Side-chain preferences of a nanobody modelled against a DUF3788 protein

The starting design was a nanobody of 118 residues that sat against strands and loops of its target, a DUF3788 domain-containing protein from Bacillota. All structures and binding outcomes described here came from computational prediction, and none was measured. Residues are numbered sequentially along each chain, without an antibody numbering scheme.

Target sequence: MQEVFPTNQELNEMLGTEKYNVWVGICNLVENLYEMDILRKNTSWNNWKYEHKYRRGGKTLCTLYAKDNCFCIQIIFGKDERAKFENEQHTYSDEIQSIYNNSTTYHDGKWMYFEPVNSLLEDIQKLLHIKRLPNKK

Starting design: EVQLVESGGGLVQPGGSLRLSCTASGMDGIVERMGWYRQAPGNQRELAATILSDGDTYYADSVKGRFTISRDKNTVYLQMNSLKPEDTAVYYCHLALWGIGAGAYDYWGQGTQVTVSS

Co-folded model of the target and the binder:
């Protein structure tokens, strides 16, 4: 049985206010800079019940996964995007460099996951910029 | 704990068909992909087919057009048609997860022998 994606109030209760504010910060960051479709669902594959995906033109910018008391962001870099990141890797926090270097690269991309916090929002914006230039305004 | 239950291997003549299945249970994390790698004697393990969490599929060039991977809930199936002697290998179910705090994990089945000979 597939469940409906939670309301903002339900997300706030599920994540707690501090984490919910980080979630909102990421959503505002993406939606202020990019014109994207928002795809929301739950999935039977994951203990992470809720998926909130930003996608347009067949290309995913990023995906947020939520469960009780936590959420993570998923960003996938293809070959050209990995080259761009590696050229500027030194400009990112040690946390982001570690996540990149420890993430598995498959033939279809390097799949990166991490728990966002406010101090990483600037790095997240830079990571998204590698995938897509801002197109809003 | 993660468990992968495989079935469907065996002996078949060239041109024949087999269907492998793999059911995953006990996952605590984001399922990234699930599929099969294969290993012939003396060779390295190589990708045969995989299906991603969004439904996209990928195939090795050597099996493209002959093998079809599909998913129903926590079970993936590999339909292998037009089998050739070169397809003889042990086929390992593969599951990739990402768990918070733990990072990425790869899980492997026990392996299923597929033998194609006349």
């Amino acid at each position: 049985m597939q469940e409906v994606f939670p309301t903002n109030q339900e997300l706030n209760e599920m994540l707690g206010t501090e984490k919910y504010n980080v979630w909102v910060g990421i959503c505002n960051l993406v939606e202020n800079l990019y014109e994207m479709d928002i795809l929301r669902k739950n999935t039977s594959w994951n203990n992470w019940k809720y998926e909130h995906k930003y996608r347009r033109g067949g290309k995913t910018l990023c995906t947020l996964y939520a469960k009780d008391n936590c959420f993570c962001i998923q960003i996938i870099f293809g070959k050209d995007e990995r080259a761009k990141f590696e050229n500027e890797q030194h400009t990112y926090s040690d946390e982001i460099q570690s996540i990149y270097n420890n993430s598995t690269t498959y033939h279809d991309g390097k799949w990166m996951y991490f728990e966002p916090v406010n101090s990483l929002l600037e790095d997240i914006q830079k990571l998204l910029h590698i995938k897509r230039l801002p197109n809003k305004k | 704990e993660v468990q992968l239950v495989e079935s469907g291997g065996g002996l078949v003549q060239p041109g024949g068909s087999l269907r492998l299945s793999c059911t995953a249970s006990g996952m605590d994390g984001i399922v990234e992909r699930m599929g099969w790698y294969r290993q012939a004697p003396g060779n390295q393990r190589e990708l045969a087919a995989t299906i991603l969490s969004d439904g996209d599929t990928y195939y090795a060039d050597s099996v493209k057009g002959r093998f079809t991977i599909s998913r129903d809930k926590n079970t993936v199936y590999l339909q292998m048609n037009s089998l050739k002697p070169e397809d003889t290998a042990v086929y390992y179910c593969h599951l990739a997860l990402w768990g918070i705090g733990a990072g990425a994990y790869d899980y492997w089945g026990q392996g299923t022998q597929v033998t194609v000979s006349s």

The binder met a surface rich in aromatic side chains. In CDR1, Ile30 lay against the target's Trp48, Tyr65 and Tyr113, Val31 and Met34 against its Trp45, and Glu32 against its Trp111. Binder Asp28 hydrogen-bonded to target Asn47, and binder Arg33 formed a salt bridge with target Asp108. CDR2 placed Leu52 on the target's Trp111 and Tyr58 on its His107 and Asp108, while Trp98 and Ile100 of CDR3 covered a patch that included its Trp48, Cys72, Tyr113 and Phe114. Each candidate was built from the best design so far, the incumbent, and compared with it.

The first candidate changed Glu32 to Asp, Leu52 to Ser and Ser53 to Tyr, and the predicted verdict was far worse. Binder residues 32 and 52 had both rested on target Trp111, and Ser53 had grazed that ring and target Trp45. The candidate could not be placed reliably, so its contacts offered no way to apportion the loss.

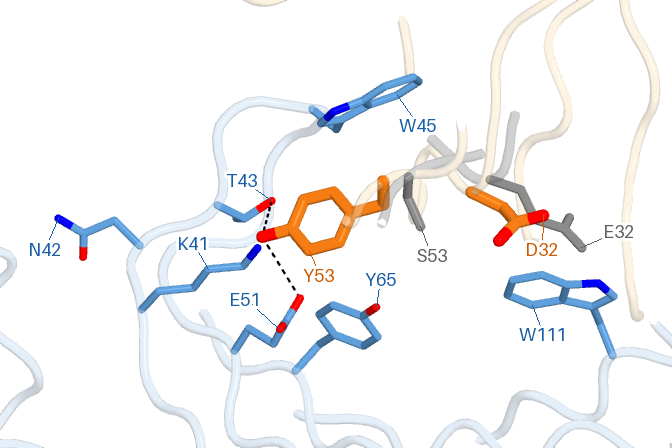
Ser53 to Tyr and Glu32 to Asp near target Trp45, Glu51, Tyr65 and Trp111, with old side chains in gray, new ones in orange and target residues in blue. Throughout, dashed lines are the polar contacts of just the one model drawn; some don't hold up in repeat predictions, and the text doesn't count them.

The variant carrying Ser53 to Tyr alone showed a large loss of predicted affinity. Serine's light contact with target Trp45 and Trp111 gave way to an uncertain pose, which suggested that the starting arrangement had no room for a ring there.

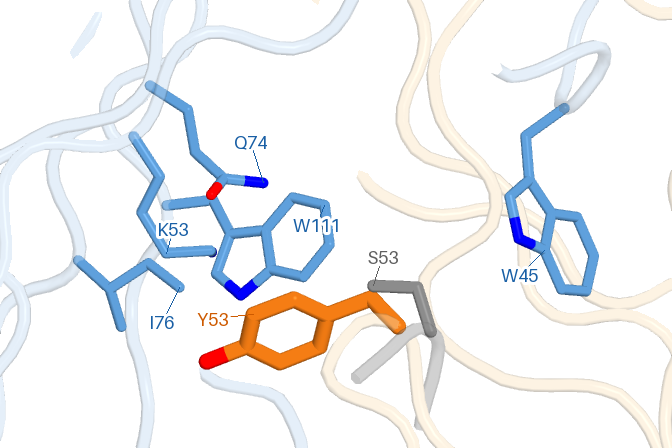
Ser53 to Tyr among target Trp45, Lys53, Gln74, Ile76 and Trp111.

Upon changing Gly29 to Phe, Glu32 to Asp and Leu52 to Val, the complex was predicted to form more readily. Phe29 lay against target Asn46 and Asn47, which glycine had only brushed. Asp32 kept the contact with target Trp111 and added a backbone hydrogen bond to target Asn46, while Val52 made no lasting contact. The binder shifted: its Asp28 lost the bond to target Asn47, and its Ile30 left target Trp48 and Tyr65 to touch Trp45 and pair with the Asn46 backbone. Closer engagement of this loop may explain the gain, though no change was isolated. All three passed into the new incumbent.

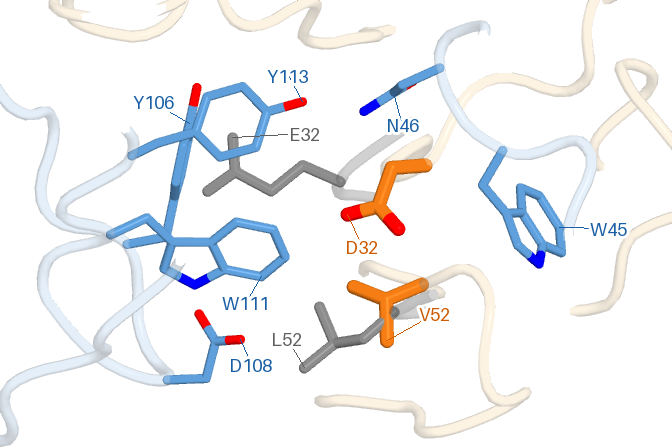
Glu32 to Asp and Leu52 to Val near target Trp45, Asn46 and Trp111.

With Thr50 to Gln, Ser53 to Phe and His94 to Leu in place, the binder was predicted to fall far short of the incumbent. The original residues had touched target His107, Trp45 and, faintly, Tyr106, respectively. No dependable pose emerged, and the responsible change could not be identified.

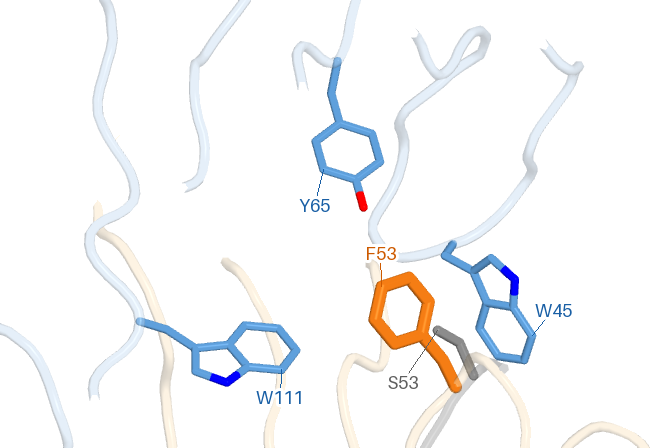
Ser53 to Phe, superimposed on the earlier pose, beside target Trp45, Tyr65 and Trp111.

Within the binding region, Ser53 to Tyr together with Ile100 to Leu favored predicted binding, and both were carried forward. Tyr53 kept serine's contact with target Trp45, and its longer side chain reached a hydrogen bond with target Thr43. Leu100 retained the target's Trp48, Tyr113 and Phe114 but exchanged Glu115 for Cys72, a more suitable neighbour for a hydrocarbon. The same tyrosine had been very unfavorable in the starting design, so its acceptance probably depended on the shifted pose or the accompanying leucine.

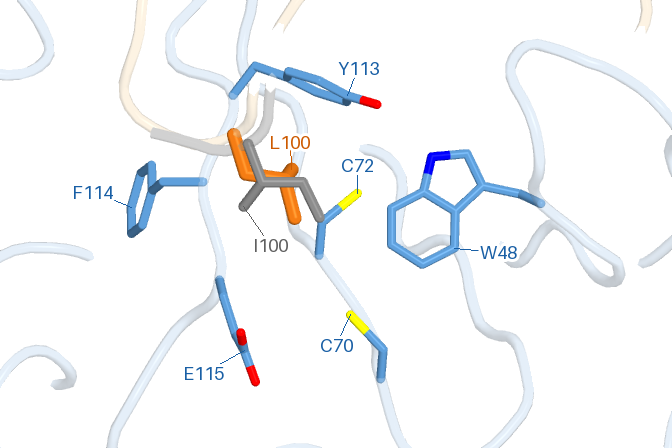
Ile100 to Leu among target Trp48, Cys72, Tyr113, Phe114 and Glu115.

With Asp32 to Tyr and Asp106 to Phe installed, the candidate was expected to be a much inferior binder. Asp32 had hydrogen-bonded to target Trp45, and Asp106 to target Tyr106. Replacing two small hydrogen-bond acceptors with bulky rings may have broken these bonds and crowded the interface, but the resulting pose was too uncertain to tell.

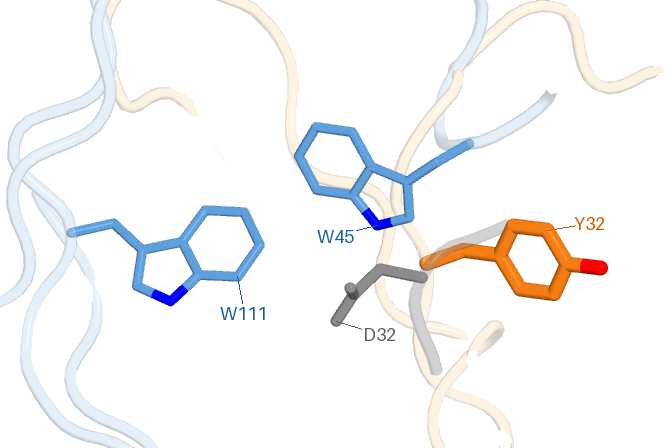
Asp32 to Tyr, superimposed on the earlier pose, beside target Trp45 and Trp111.

For Gly101 to Met, the computed verdict was worse. Methionine preserved the backbone pairing with target Tyr113 and added contacts with target Ile99 and Phe114. Further along CDR3, however, Gly103 lost its backbone bond to target Asn102, and Ala104 lost its hold on target Thr104. The added hydrophobic contact apparently did not compensate for disturbing the loop.

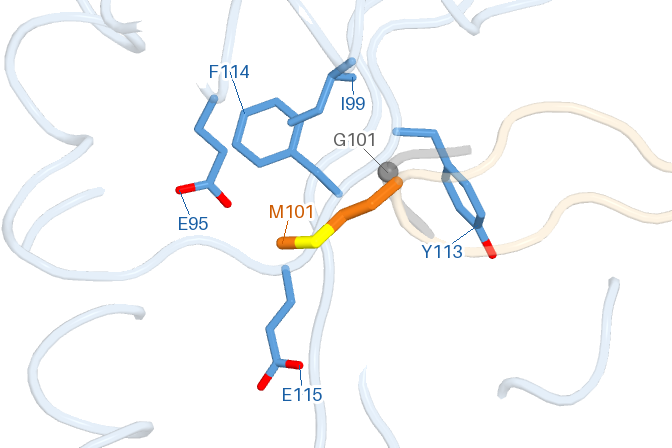
Gly101 to Met near target Ile99, Tyr113 and Phe114.

The Arg33 to Pro variant suffered a large loss of predicted affinity. Arginine had lain against target Tyr106 and paired with the negative charge of target Asp108, and without it no credible complex was obtained. Proline cannot form that salt bridge and also restricts the backbone, and either effect could have mattered.

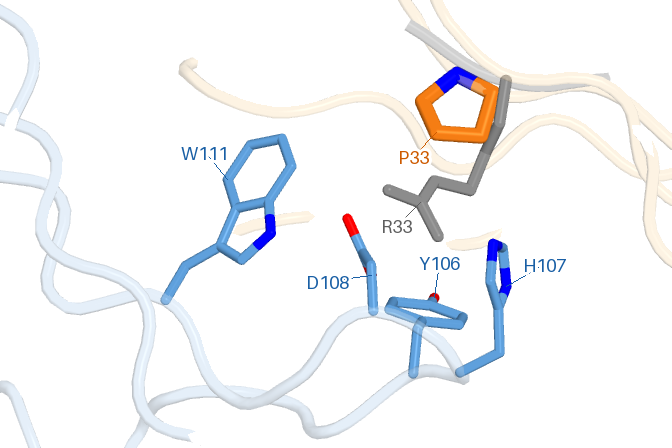
Arg33 to Pro, superimposed on the earlier pose, near target Tyr106, His107, Asp108 and Trp111.

Upon changing Phe29 to Gln, Asp32 to Arg and Leu100 to His, the modelled complex formed far less readily. The changes removed the ring from target Asn46 and Asn47, reversed a charge beside target Trp45 and Trp111, and made the partner of the hydrophobic patch around target Phe114 more polar. Each was a plausible cost, but there was no trustworthy pose to distinguish them.

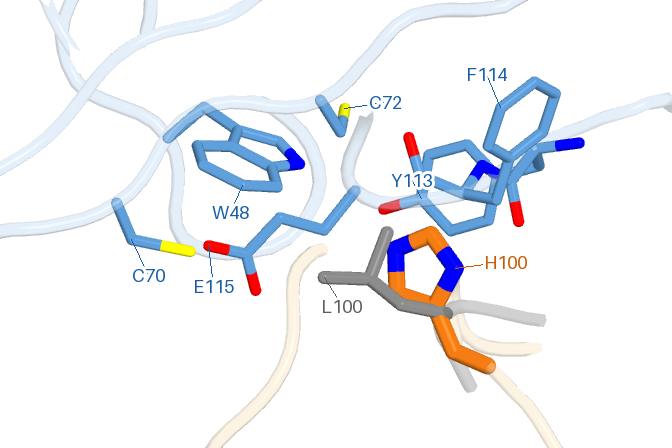
Leu100 to His, superimposed on the earlier pose, among target Trp48, Cys72, Tyr113 and Phe114.

With Phe29 to Gly in place, the binder greatly underperformed the incumbent in the prediction. Glycine had no side chain to offer target Asn46 and Asn47, and the binder's position became uncertain. This single reversal indicated that the incumbent relied on the phenylalanine.

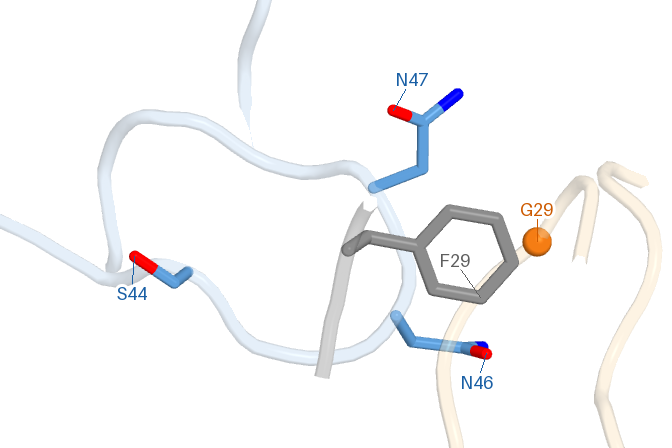
Phe29 to Gly, superimposed on the earlier pose, beside target Ser44, Asn46 and Asn47.

Asp32 to Glu, which restored the starting residue, favored predicted binding and gave a new incumbent. Glutamate still lay against target Trp45 and Trp111, although aspartate's hydrogen bond to Trp45 was lost, as were backbone bonds elsewhere. Meanwhile binder Tyr53 gained a hydrogen bond to target Glu51, and binder Ala96 and Asp106 settled against target Tyr106. The extra methylene may have allowed a better overall fit, and the result suggested that aspartate had not been essential to the earlier gain.

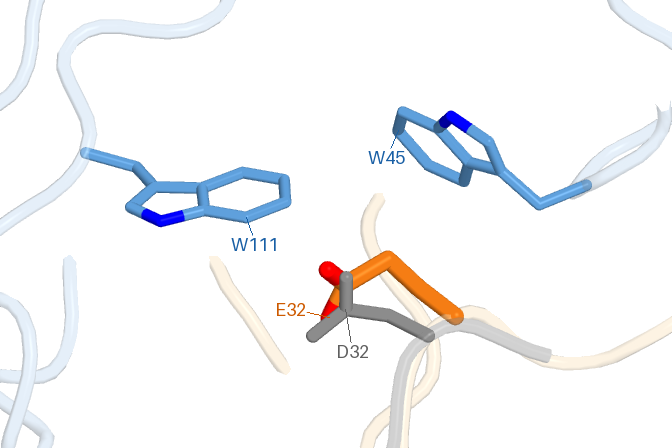
Asp32 to Glu beside target Trp45 and Trp111.

With Phe29 to Gly installed in this newer incumbent, the candidate was again expected to be a far inferior binder. The contact with target Asn46 disappeared and the pose shifted. Binder Asp28 and Ile30 regained their starting contacts with target Asn47 and Tyr65, while Ile30 lost its backbone bond to target Asn46, and Glu32 and Tyr53 came away from target Trp45. Phe29 thus seemed to hold the binder in the position on which these other contacts depended.

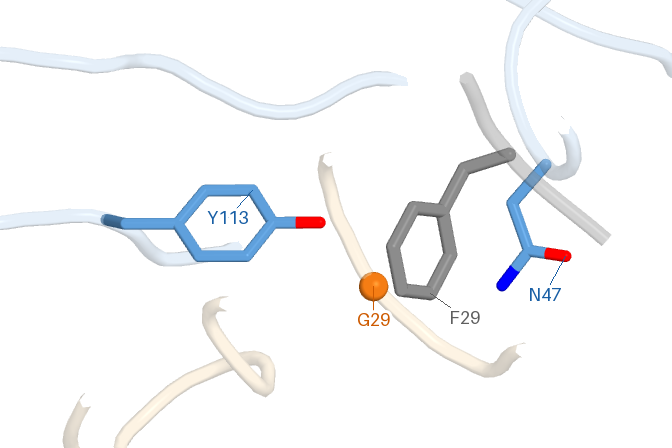
Phe29 to Gly near target Asn47 and Tyr113, with the old binder superimposed on the new pose.

For Tyr105 to Leu, the predicted verdict was far worse. Neither side chain touched the target consistently, and although neighbouring Asp106 lost its packing against target Tyr106, the contacts did not explain so large an effect. The tyrosine may have supported the shape of CDR3.

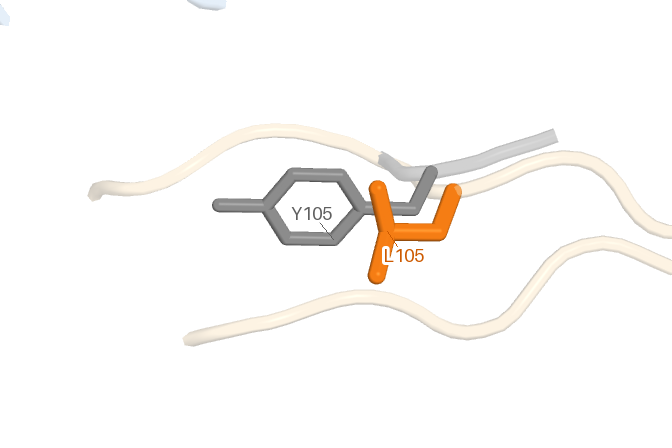
Tyr105 to Leu, with no target residue near enough to be drawn.

The variant combining Tyr53 to Ser with Ala104 to Thr showed a steep drop in predicted affinity. Serine still touched target Trp45 but lacked the bond to target Glu51. Threonine kept alanine's contacts with the target's Thr104 and Tyr106, reached its Ser103, and added hydrogen bonds to its backbone. Either the lost tyrosine outweighed these additions or the branched threonine was itself unfavorable.

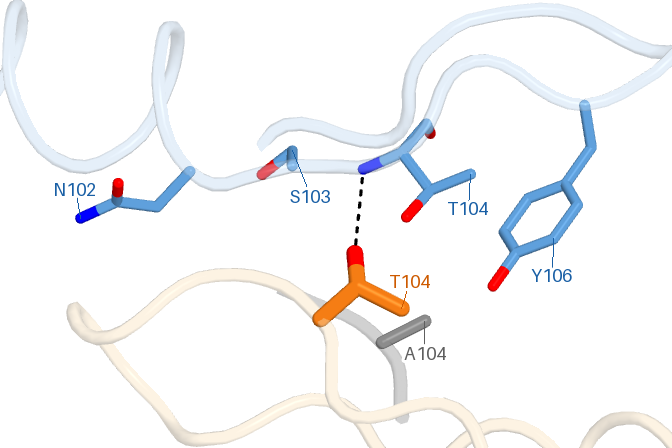
Binder Ala104 to Thr beside target Asn102, Ser103, Thr104 and Tyr106.

Upon changing Tyr58 to His, Ala102 to Thr and Ala104 to Gln, the complex was predicted to form much less readily. Binder residue 58 stayed on target His107, and residue 102 still only skimmed target Asn102. Gln104 added hydrogen bonds to target Thr104, but binder Ala96 and Asp106 lost their packing against target Tyr106. Both candidates that enlarged binder residue 104 therefore loosened contact with this tyrosine, although neither tested the enlargement alone.

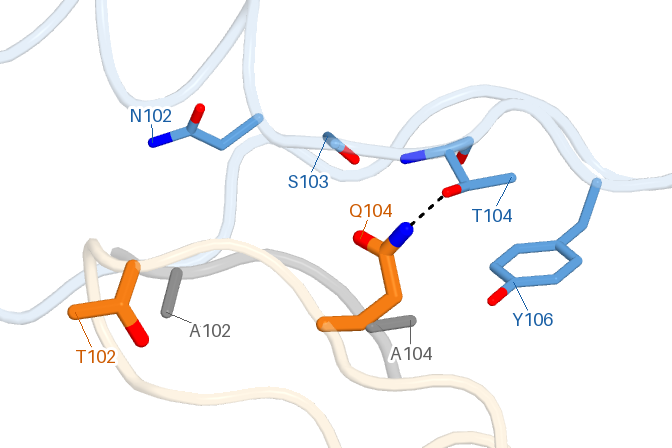
Binder Ala104 to Gln and Ala102 to Thr beside target Asn102, Ser103, Thr104 and Tyr106.

With Phe29 to Asp and Ile30 to Val in place, the binder was computed to perform far below the incumbent. Both original residues had engaged target Asn46, one through its ring and the other through its backbone, and their replacements yielded no reliable pose. The earlier glycine variants made loss of the ring a likely cause, without excluding an effect of the valine.

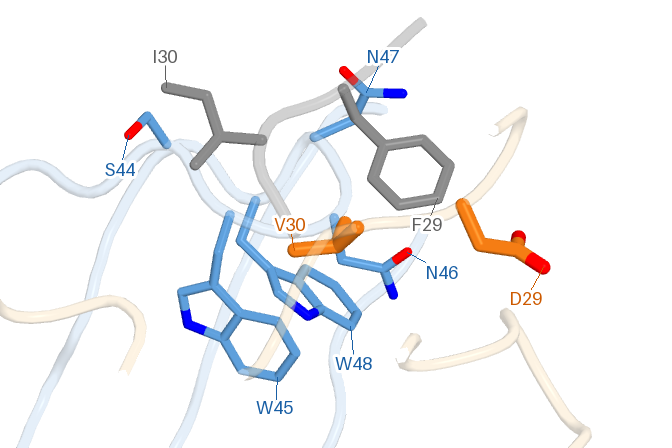
Phe29 to Asp and Ile30 to Val, superimposed on the earlier pose, along target Ser44 to Trp48.

Ala96 to Pro, within CDR3, favored predicted binding and was retained. Proline rested on target Tyr106 as alanine had, and binder His94 now packed against that ring too. Proline often sits well on aromatic rings, and its restricted backbone may also have steadied the loop.

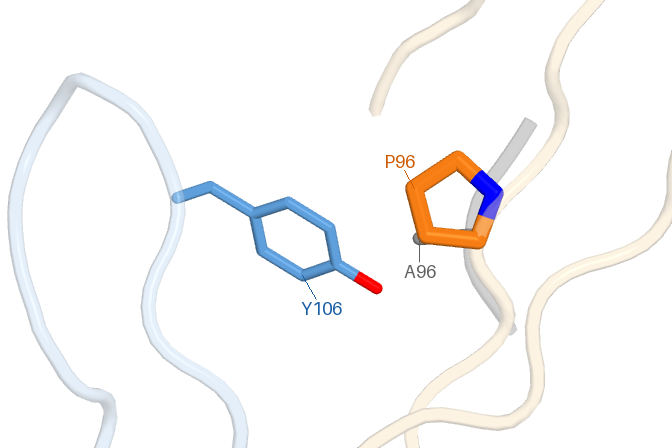
Ala96 to Pro beside target Tyr106.

This candidate was the best design overall, with a confidently modelled interface and far better predicted binding than the start. It differed from the start by Gly29 to Phe, Leu52 to Val, Ser53 to Tyr, Ala96 to Pro and Ile100 to Leu.

Final design: EVQLVESGGGLVQPGGSLRLSCTASGMDFIVERMGWYRQAPGNQRELAATIVYDGDTYYADSVKGRFTISRDKNTVYLQMNSLKPEDTAVYYCHLPLWGLGAGAYDYWGQGTQVTVSS

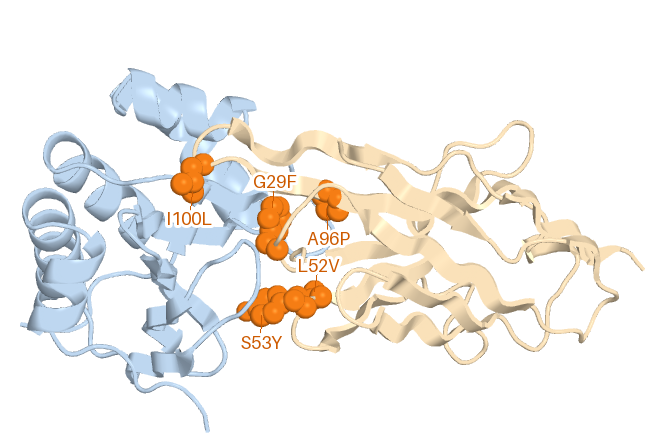
The whole final complex, with the target in pale blue, the binder in pale orange and side chains that differ from the start as orange spheres.

Taken together, the predictions favored a binder that held the target's Asn46 loop with a phenyl ring at position 29 and a backbone hydrogen bond from position 30. In that pose they preferred glutamate to aspartate at 32, against target Trp45 and Trp111, and accommodated a tyrosine at 53 that reached target Glu51. Binder Arg33 supplied the charge opposite target Asp108, and binder Tyr58 covered target His107. In CDR3, the favored design set hydrophobic Trp98 and Leu100 around target Tyr113 and gathered His94, Pro96, Ala104 and Asp106 around target Tyr106.

The predictions disfavored removing the binder's Phe29, placing proline at 33 or methionine at 101, and exchanging Tyr105 for leucine despite its lack of steady target contact. Tyrosine or arginine at 32, histidine at 100, larger residues at 104 and phenylalanine at 106 also appeared best avoided, though each was seen only alongside other changes. Added local contacts tended not to help when the binder's hold on the target loop from Thr104 to Tyr106 was disturbed elsewhere.